Engineer: The target is a 2Fe-2S ferredoxin from Pseudomonadota, with this sequence: MVKITFVQPDGSQQVVDATPGMTVMEAAKANLVPGIEAECGGACACATCHVYVDPEWREKTGEPSEMEEDMLDFAFDVREESRLSCQIKVTEELDGLVVRVPEKQF

Our starting antibody Fv is: VH: EVQLVESGGGLVKPGGSLKLSCAASGFNIKDYKMSWVRQSPEKRLEWVAEVTKLLGRKYYPDTLTGRFTISRDNAKNTLYLEMTSLRSEDTAMYYCASSKVSDEYWGQGTLVTVSA VL: DIVMTQSPSSLAVSVGEKVTMSCRSSQSLFLSQFNKNVLAWFQQKPGQSPKMLIYWASNLASGVPDRFTGSGSGTDFTLTISSVQAEDLAVYYCKQYLENITFGGGTKLEIK

The predicted pose of the binder on its target:
Amino acid sequence: MVKITFVQPDGSQQVVDATPGMTVMEAAKANLVPGIEAECGGACACATCHVYVDPEWREKTGEPSEMEEDMLDFAFDVREESRLSCQIKVTEELDGLVVRVPEKQF
Amino acid sequence: EVQLVESGGGLVKPGGSLKLSCAASGFNIKDYKMSWVRQSPEKRLEWVAEVTKLLGRKYYPDTLTGRFTISRDNAKNTLYLEMTSLRSEDTAMYYCASSKVSDEYWGQGTLVTVSA
Amino acid sequence: DIVMTQSPSSLAVSVGEKVTMSCRSSQSLFLSQFNKNVLAWFQQKPGQSPKMLIYWASNLASGVPDRFTGSGSGTDFTLTISSVQAEDLAVYYCKQYLENITFGGGTKLEIK
């Protein structure tokens, strides 16, 4: 089991258990994490899984692909640390991962 | 009004070098993926270089790697293409493009002719 | 590199006719993690730079008339103009942007 912490805009936190092989989005959805939608497809829909991941985790989460960067065009308040959580596969190395939920998805 | 204006083209001998510029107005290039695409006299379109907006990653076709370098200057709102070791097959109209997933703006192009 | 093959190389039609043109890729352009076919269509009118018509194989770019339709999946893609207008005289290019962007050779549309 891998533990992932979701930090809300107000600073509140939710720690969830995730199984290696699922995505961060799937872990958020299974645990009803507020502010993360599971809708992918269409120009605006994938923006509903947007999260912020600190650069310190970049080596273990990997960097966004060029296509993920393109899809982030539709996200709210994109930053250097922006990722689509549906593109982050949970691995044993991600135990203790902290992601921040944006104020809104779109 | 969105505009991209290329400059720096001209006649150059084989083996020479040239630096193209693309001045943008009406938008900030920092918010866009920027690229260079060339069109041969035979009207074939060929992607030449790209720089991503978020991470600034630079990509090139394998055949042009090491000869062409893309760069952007967000403060001047200008994209550049440095070309070295030019060959006759590099003769083309060079376009600057700014891209989002759902839209793409192209400049009018600047002509590069490589001839002895 | 992904080779893009367009057919026919040229065609001529009368105003009001339906036009269909084909683009085939040497490998699938379907990206399953995003459920998208990573193909775009461009129009280049005489003396002008290319203009994007279609992205993700079937999505209309901003300001493009709805007489233009993109369809297809995987390796086979089609651009259709339901009722050709005189201003549609152009060369049409497909572009894949899955990896190492490549363009098709173009289809020249002429108006009789």

Where is the site?

Analyst: Mainly on the acidic, largely helical stretch from Glu63 to Phe74. Numbering is sequential along each chain, and residues not marked heavy or light are the target's. All structures and outcomes here are computed, with no assay behind them.

Engineer: What about heavy leucine 55 to valine and light lysine 36 to valine?

Analyst: The leucine rests against Glu63 and Pro64; the lysine has no lasting contact. This mutant is predicted to stabilize the complex and becomes the template. Heavy Val55 keeps both contacts, and it and heavy Lys53 gain backbone hydrogen bonds to Glu69, suggesting a closer-fitting loop.

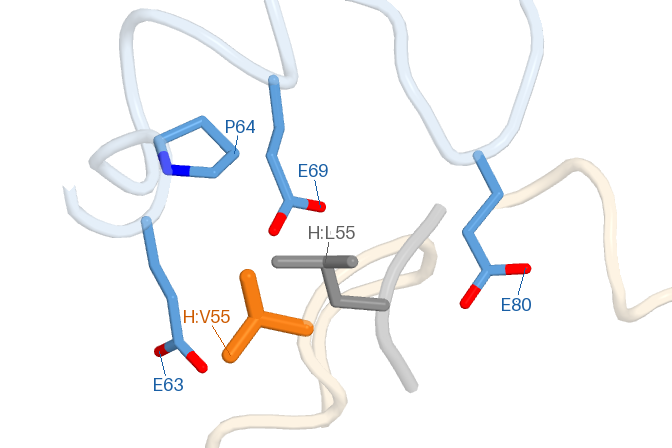
Heavy leucine 55 to valine near Glu63, Pro64 and Glu69, with old side chains gray, new orange and target residues blue. In every panel, a dashed line is a polar contact in that particular model; the text counts only contacts that most of the models share.

Engineer: Heavy leucine 54 to alanine, light leucine 31 to phenylalanine and light phenylalanine 34 to isoleucine?

Analyst: Heavy Leu54 holds Glu69, both light residues touch Met67, and light Phe34 also reaches Met71 and Gln87. Predicted binding diminishes sharply. No reliable pose emerges, so the cause is unclear.

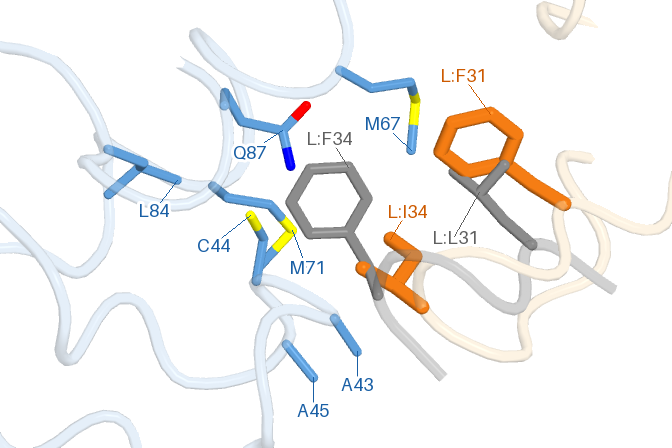
Light phenylalanine 34 to isoleucine and leucine 31 to phenylalanine near Met67 and Met71.

Engineer: Heavy leucine 54 to glutamate with light phenylalanine 34 to tryptophan?

Analyst: These are the same Glu69 and methionine contacts. The mutant is expected to be a weaker binder. The tryptophan additionally reaches Ala43, Glu68 and Leu84, but the glutamate disengages, plausibly repelled by Glu69.

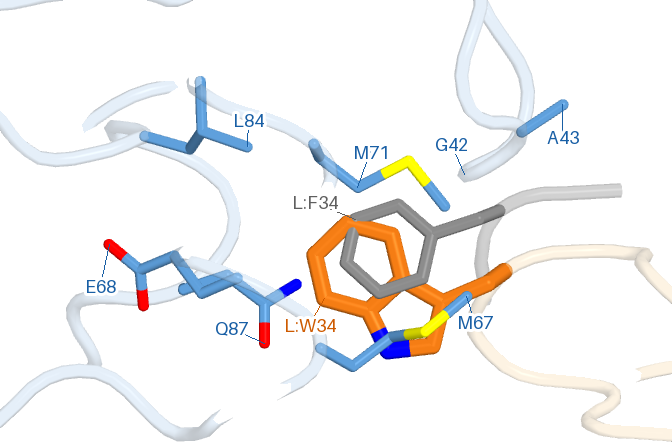
Light phenylalanine 34 to tryptophan near Met67, Met71 and Leu84.

Engineer: Heavy arginine 57 to leucine, heavy tyrosine 59 to phenylalanine and light tyrosine 55 to arginine?

Analyst: Heavy Arg57 pairs with Glu63 and hydrogen-bonds to Pro64's backbone; the tyrosines graze Glu66 and Phe74, respectively. The combination is predicted to be deleterious. Heavy Phe59 meets Glu66, perhaps too little to offset losing both arginine bonds.

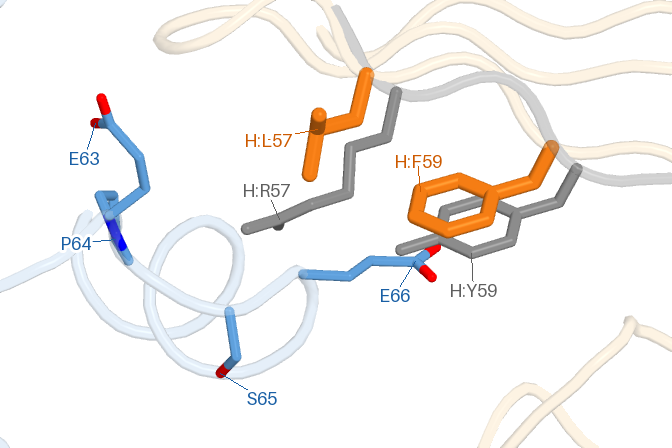
Heavy arginine 57 to leucine and tyrosine 59 to phenylalanine near Glu63 and Glu66.

Engineer: Heavy valine 101 to arginine, with light glutamine 33 and phenylalanine 34 each to threonine?

Analyst: The valine touches Asp70, Asp73 and Phe74, the glutamine brushes Gln87, and the phenylalanine covers the methionines. Expected affinity falls steeply, with no trustworthy pose. Losing the ring again may contribute.

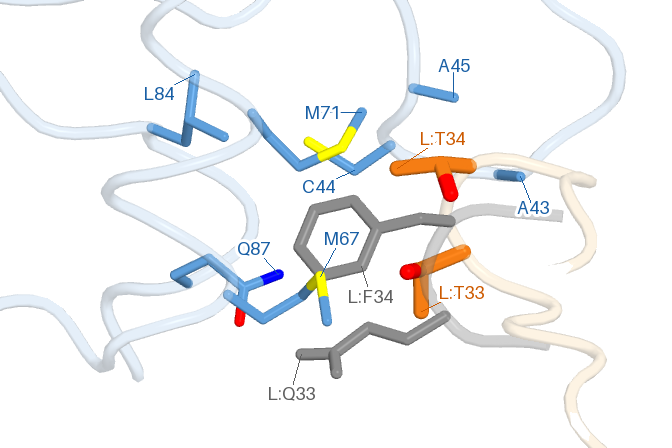
Light phenylalanine 34 and glutamine 33 to threonine, overlaid on the earlier pose near Met67 and Gln87.

Engineer: Heavy tyrosine 32 to phenylalanine, valine 55 to leucine and valine 101 to glycine?

Analyst: The tyrosine has no stable partner; the valines bond through their backbones to Glu69 and Asp73, respectively. The predicted effect is neutral. Heavy Leu55 loses its bond, but the glycine keeps its own, and light Tyr55 settles against Phe74, possibly compensating.

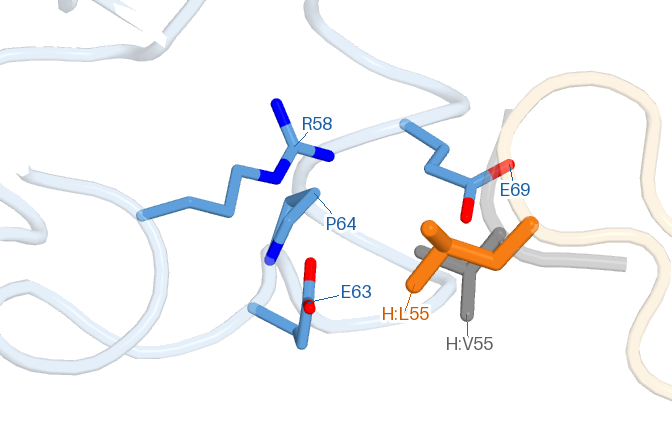
Heavy valine 55 to leucine near Glu63, Pro64 and Glu69.

Engineer: Those two valine mutations with heavy arginine 57 to threonine?

Analyst: The arginine again holds Glu63 and Pro64. Expected affinity is about unchanged, so the template stays. Threonine keeps neither bond, so the arginine seems dispensable in this combination.

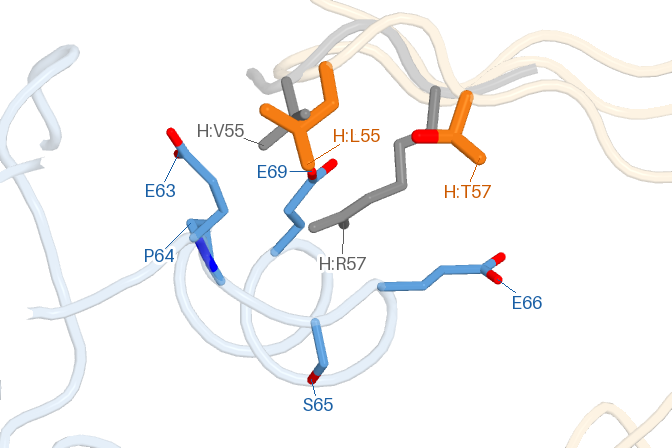
Heavy valine 55 to leucine and arginine 57 to threonine near Glu63 and Pro64.

Engineer: Heavy threonine 52 to valine, valine 55 to methionine and tyrosine 59 to valine?

Analyst: The threonine and tyrosine border Glu66; the valine spans Glu63, Pro64 and Glu69. These are predicted to destabilize the complex. Methionine hardly engages, and heavy Lys33 loses its Glu66 salt bridge, suggesting a disturbed fit.

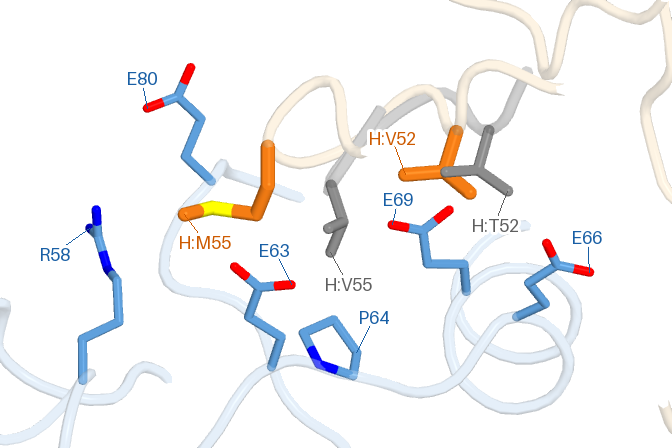
Heavy valine 55 to methionine and threonine 52 to valine near Glu63, Glu66 and Glu69.

Engineer: Light asparagine 35 to leucine and tyrosine 97 to glutamate?

Analyst: They only skim Ala43 and Met67, respectively. The pair is predicted to be neutral and is set aside. Leucine's new contact with Ala45 may offset placing glutamate near Asp70.

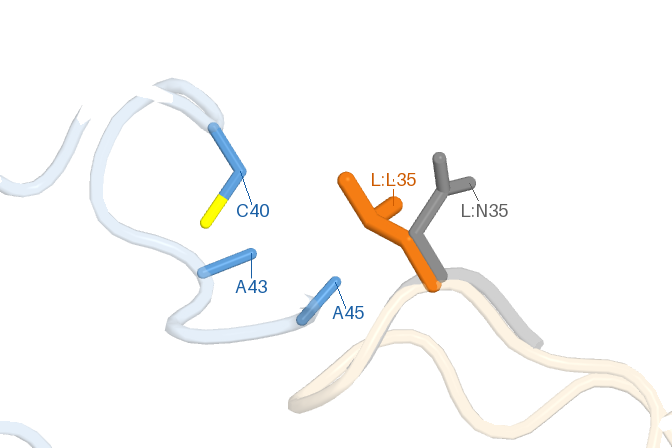
Light asparagine 35 to leucine near Ala43 and Ala45.

Engineer: Heavy tyrosine 32 to phenylalanine, light glutamine 33 to glutamate and light phenylalanine 34 to tryptophan?

Analyst: The tyrosine is unengaged, the glutamine marginal, and the phenylalanine lies on Met67, Met71 and Gln87. This trio is expected to enhance affinity and becomes the template. Glutamate hydrogen-bonds to Gln87, while tryptophan adds Cys46, Glu68 and Leu84, probably filling the patch better.

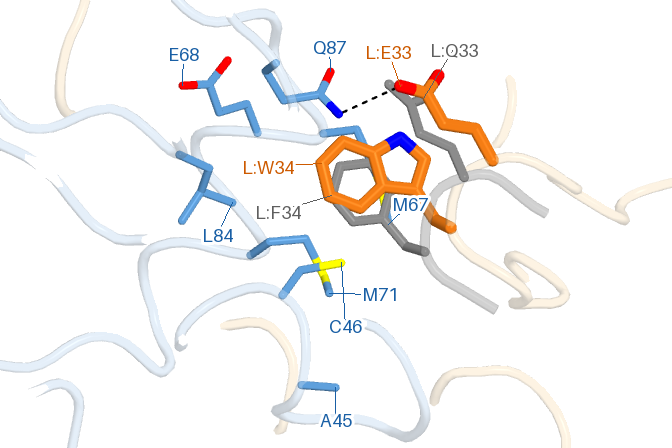
Light phenylalanine 34 to tryptophan and glutamine 33 to glutamate near Met67, Leu84 and Gln87.

Engineer: Heavy arginine 57 to leucine with light tryptophan 34 to phenylalanine?

Analyst: The arginine holds Glu63 and Pro64, and the tryptophan covers that wider patch. Predictions point to a weaker binder. Leucine finds no partner and phenylalanine gives up Cys46, Glu68 and Leu84; either could be responsible.

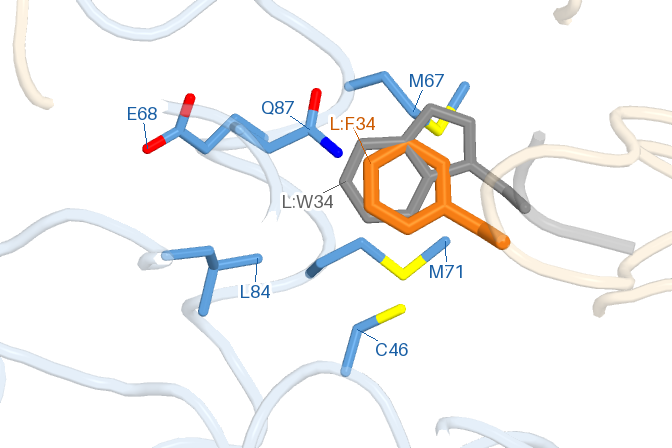
Light tryptophan 34 to phenylalanine near Cys46, Glu68 and Leu84.

Engineer: Heavy leucine 54 and light valine 38, each to tyrosine?

Analyst: The leucine holds Glu69; the valine grazes Met67. Together they are expected to reduce affinity. The tyrosines reach Leu72 and Asp70, respectively, but heavy Arg57 loses Glu63 and heavy Lys53 loses Glu69, as though bulk displaces the loop.

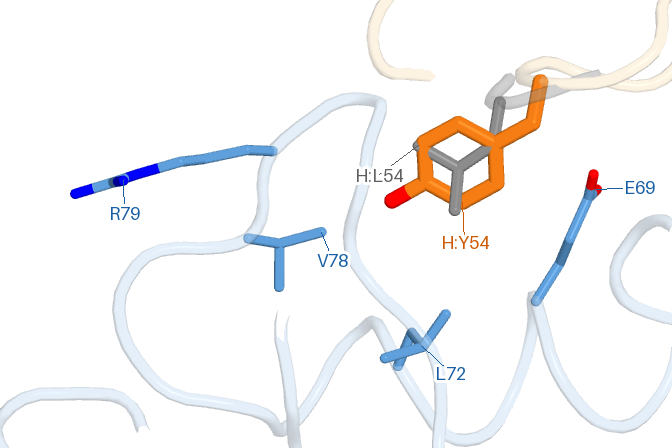
Heavy leucine 54 to tyrosine near Glu69 and Leu72.

Engineer: Heavy valine 55 to threonine with light tyrosine 55 to leucine?

Analyst: The valine meets Glu63, Pro64 and Glu69; the tyrosine has no persistent contact. Binding is predicted to diminish. Threonine hydrogen-bonds to Glu69 but leaves Glu63, and light Trp56 loses Phe74, so poorer packing may be the cost.

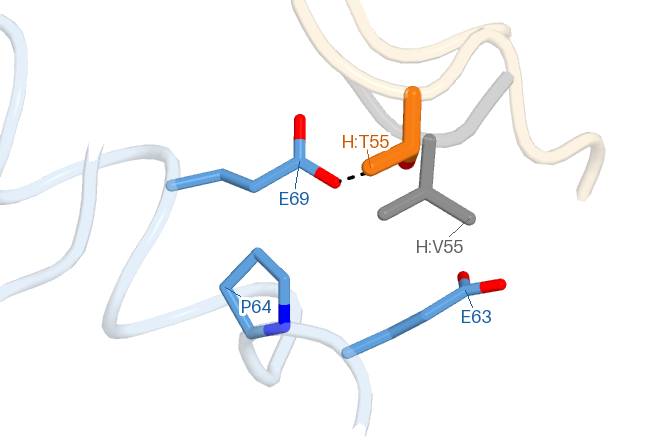
Heavy valine 55 to threonine near Glu63, Pro64 and Glu69.

Engineer: Heavy lysine 33 to serine, glutamate 50 to lysine and arginine 57 to aspartate?

Analyst: The lysine bridges Glu66 and Asp70, the glutamate sits near Glu66, and the arginine pairs with Glu63. The predicted result is deleterious. Heavy Lys50 pairs with Glu66, apparently too little to replace the lost salt bridges.

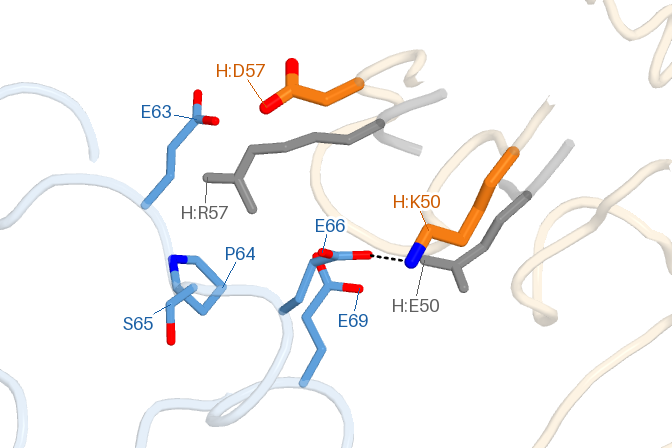
Heavy arginine 57 to aspartate and glutamate 50 to lysine near Glu63 and Glu66.

Engineer: Heavy lysine 53 and valine 101, each to alanine, with light tyrosine 97 to serine?

Analyst: The lysine bonds to Glu69 and Asp73, the valine touches Asp70, Asp73 and Phe74, and the tyrosine is unengaged. This mutant is predicted to boost binding and becomes the template. Both alanines keep their backbone bonds, heavy Lys100 takes over the Asp73 salt bridge, and heavy Thr52 bonds to Glu69. Smaller side chains may allow closer seating.

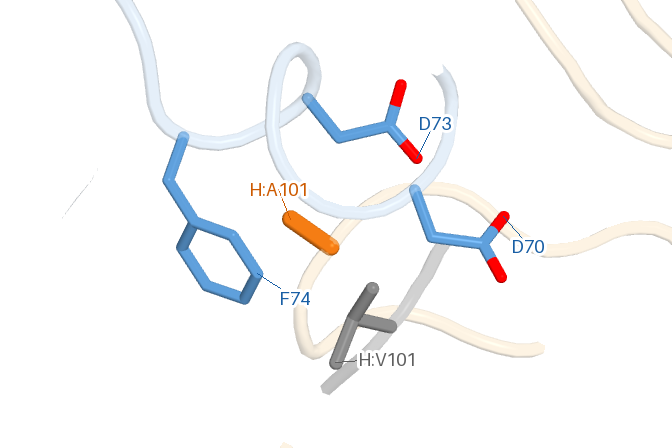
Heavy valine 101 to alanine near Asp70, Asp73 and Phe74.

Engineer: Heavy valine 55 to leucine and alanine 101 to valine?

Analyst: The valine touches Glu63, Pro64 and Glu69; the alanine, Asp73 and Phe74. These reversions are predicted to destabilize the complex. Heavy positions 52, 53 and 55 all lose hydrogen bonds to Glu69, consistent with crowding.

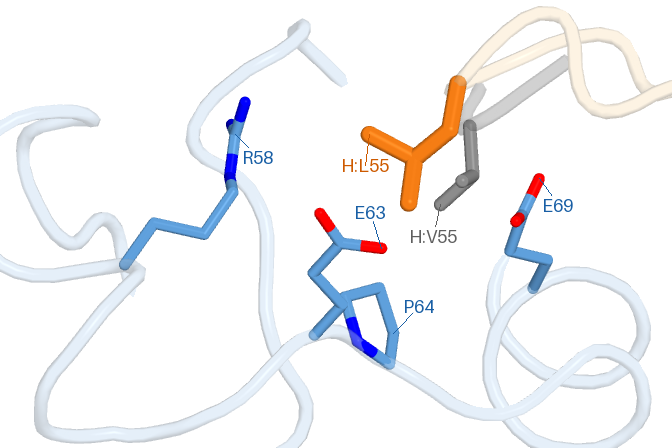
Heavy valine 55 to leucine near Pro64 and Glu69.

Engineer: Heavy leucine 54 to serine, arginine 57 to glutamate and serine 102 to histidine?

Analyst: The leucine contacts Glu69 and Val78, the arginine holds Glu63, and the serine brushes Phe74. A much weaker binder is expected. Histidine engages Asp73 and Phe74, but several Glu69 bonds disappear, and the new glutamate is probably repelled by this acidic surface.

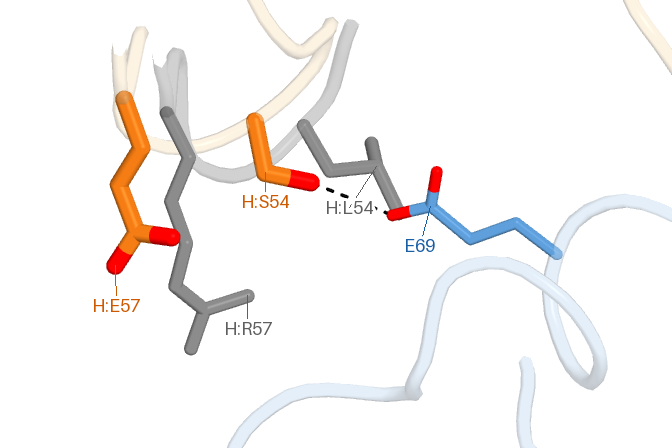
Heavy leucine 54 to serine and arginine 57 to glutamate near Glu69, with the old binder overlaid on the new pose.

Engineer: Heavy threonine 52 to aspartate, light tryptophan 34 to tyrosine and light tyrosine 55 to phenylalanine?

Analyst: The threonine bonds to Glu69, the tryptophan spans the methionine patch, and the tyrosine touches Phe74. Expected affinity drops. Aspartate likely repels Glu69, and light Tyr34 bonds to Ser65 and Gln87 but gives up Cys44 and Leu84.

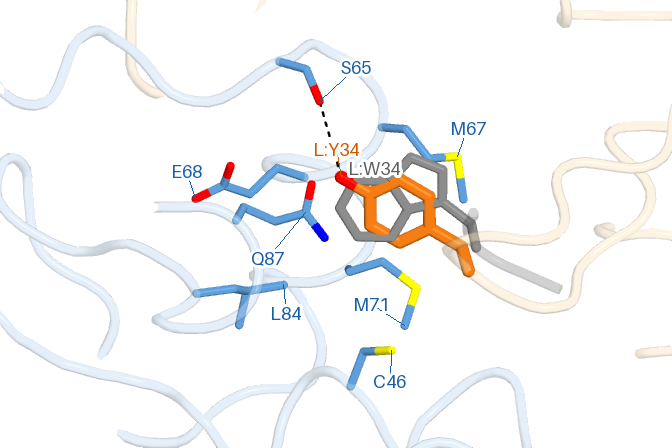
Light tryptophan 34 to tyrosine near Ser65, Leu84 and Gln87.

Engineer: Which design is best overall?

Analyst: The template with heavy Phe32, Ala53, Val55 and Ala101, and light Glu33, Trp34, Val36 and Ser97. It is expected to be a far stronger binder than the start, with moderate confidence in its interface: VH: EVQLVESGGGLVKPGGSLKLSCAASGFNIKDFKMSWVRQSPEKRLEWVAEVTALVGRKYYPDTLTGRFTISRDNAKNTLYLEMTSLRSEDTAMYYCASSKASDEYWGQGTLVTVSA VL: DIVMTQSPSSLAVSVGEKVTMSCRSSQSLFLSEWNVNVLAWFQQKPGQSPKMLIYWASNLASGVPDRFTGSGSGTDFTLTISSVQAEDLAVYYCKQSLENITFGGGTKLEIK

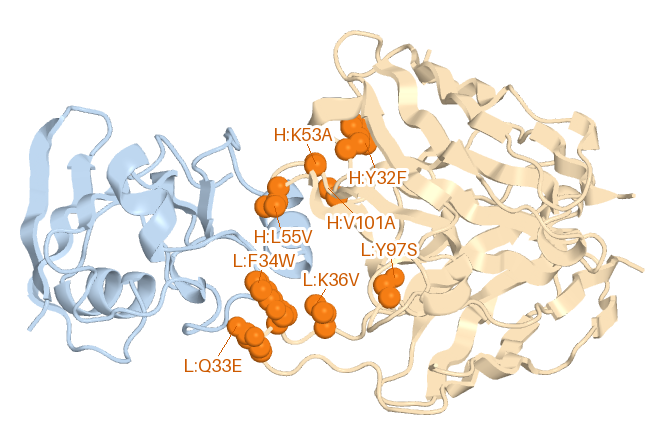
The final complex, with the target pale blue, the binder pale orange and changed side chains as orange spheres.

Engineer: What does this target want?

Analyst: Mutations always come in groups, so individual credit is inferred. The predictions favor a large aromatic at light 34, preferably tryptophan, over Met67, Met71 and Leu84, with light Trp56 reaching Phe74 and light Glu33 bonding to Gln87. They favor heavy Thr52, Ala53, Leu54 and Val55 clustered around Glu69, and a small residue at heavy 101 against Asp73. Positive charges at heavy 33, 100 and usually 57 suit the target's acids. They disfavor acidic residues at heavy 52, 54 and 57, extra bulk around Glu69, and losing the ring at light 34.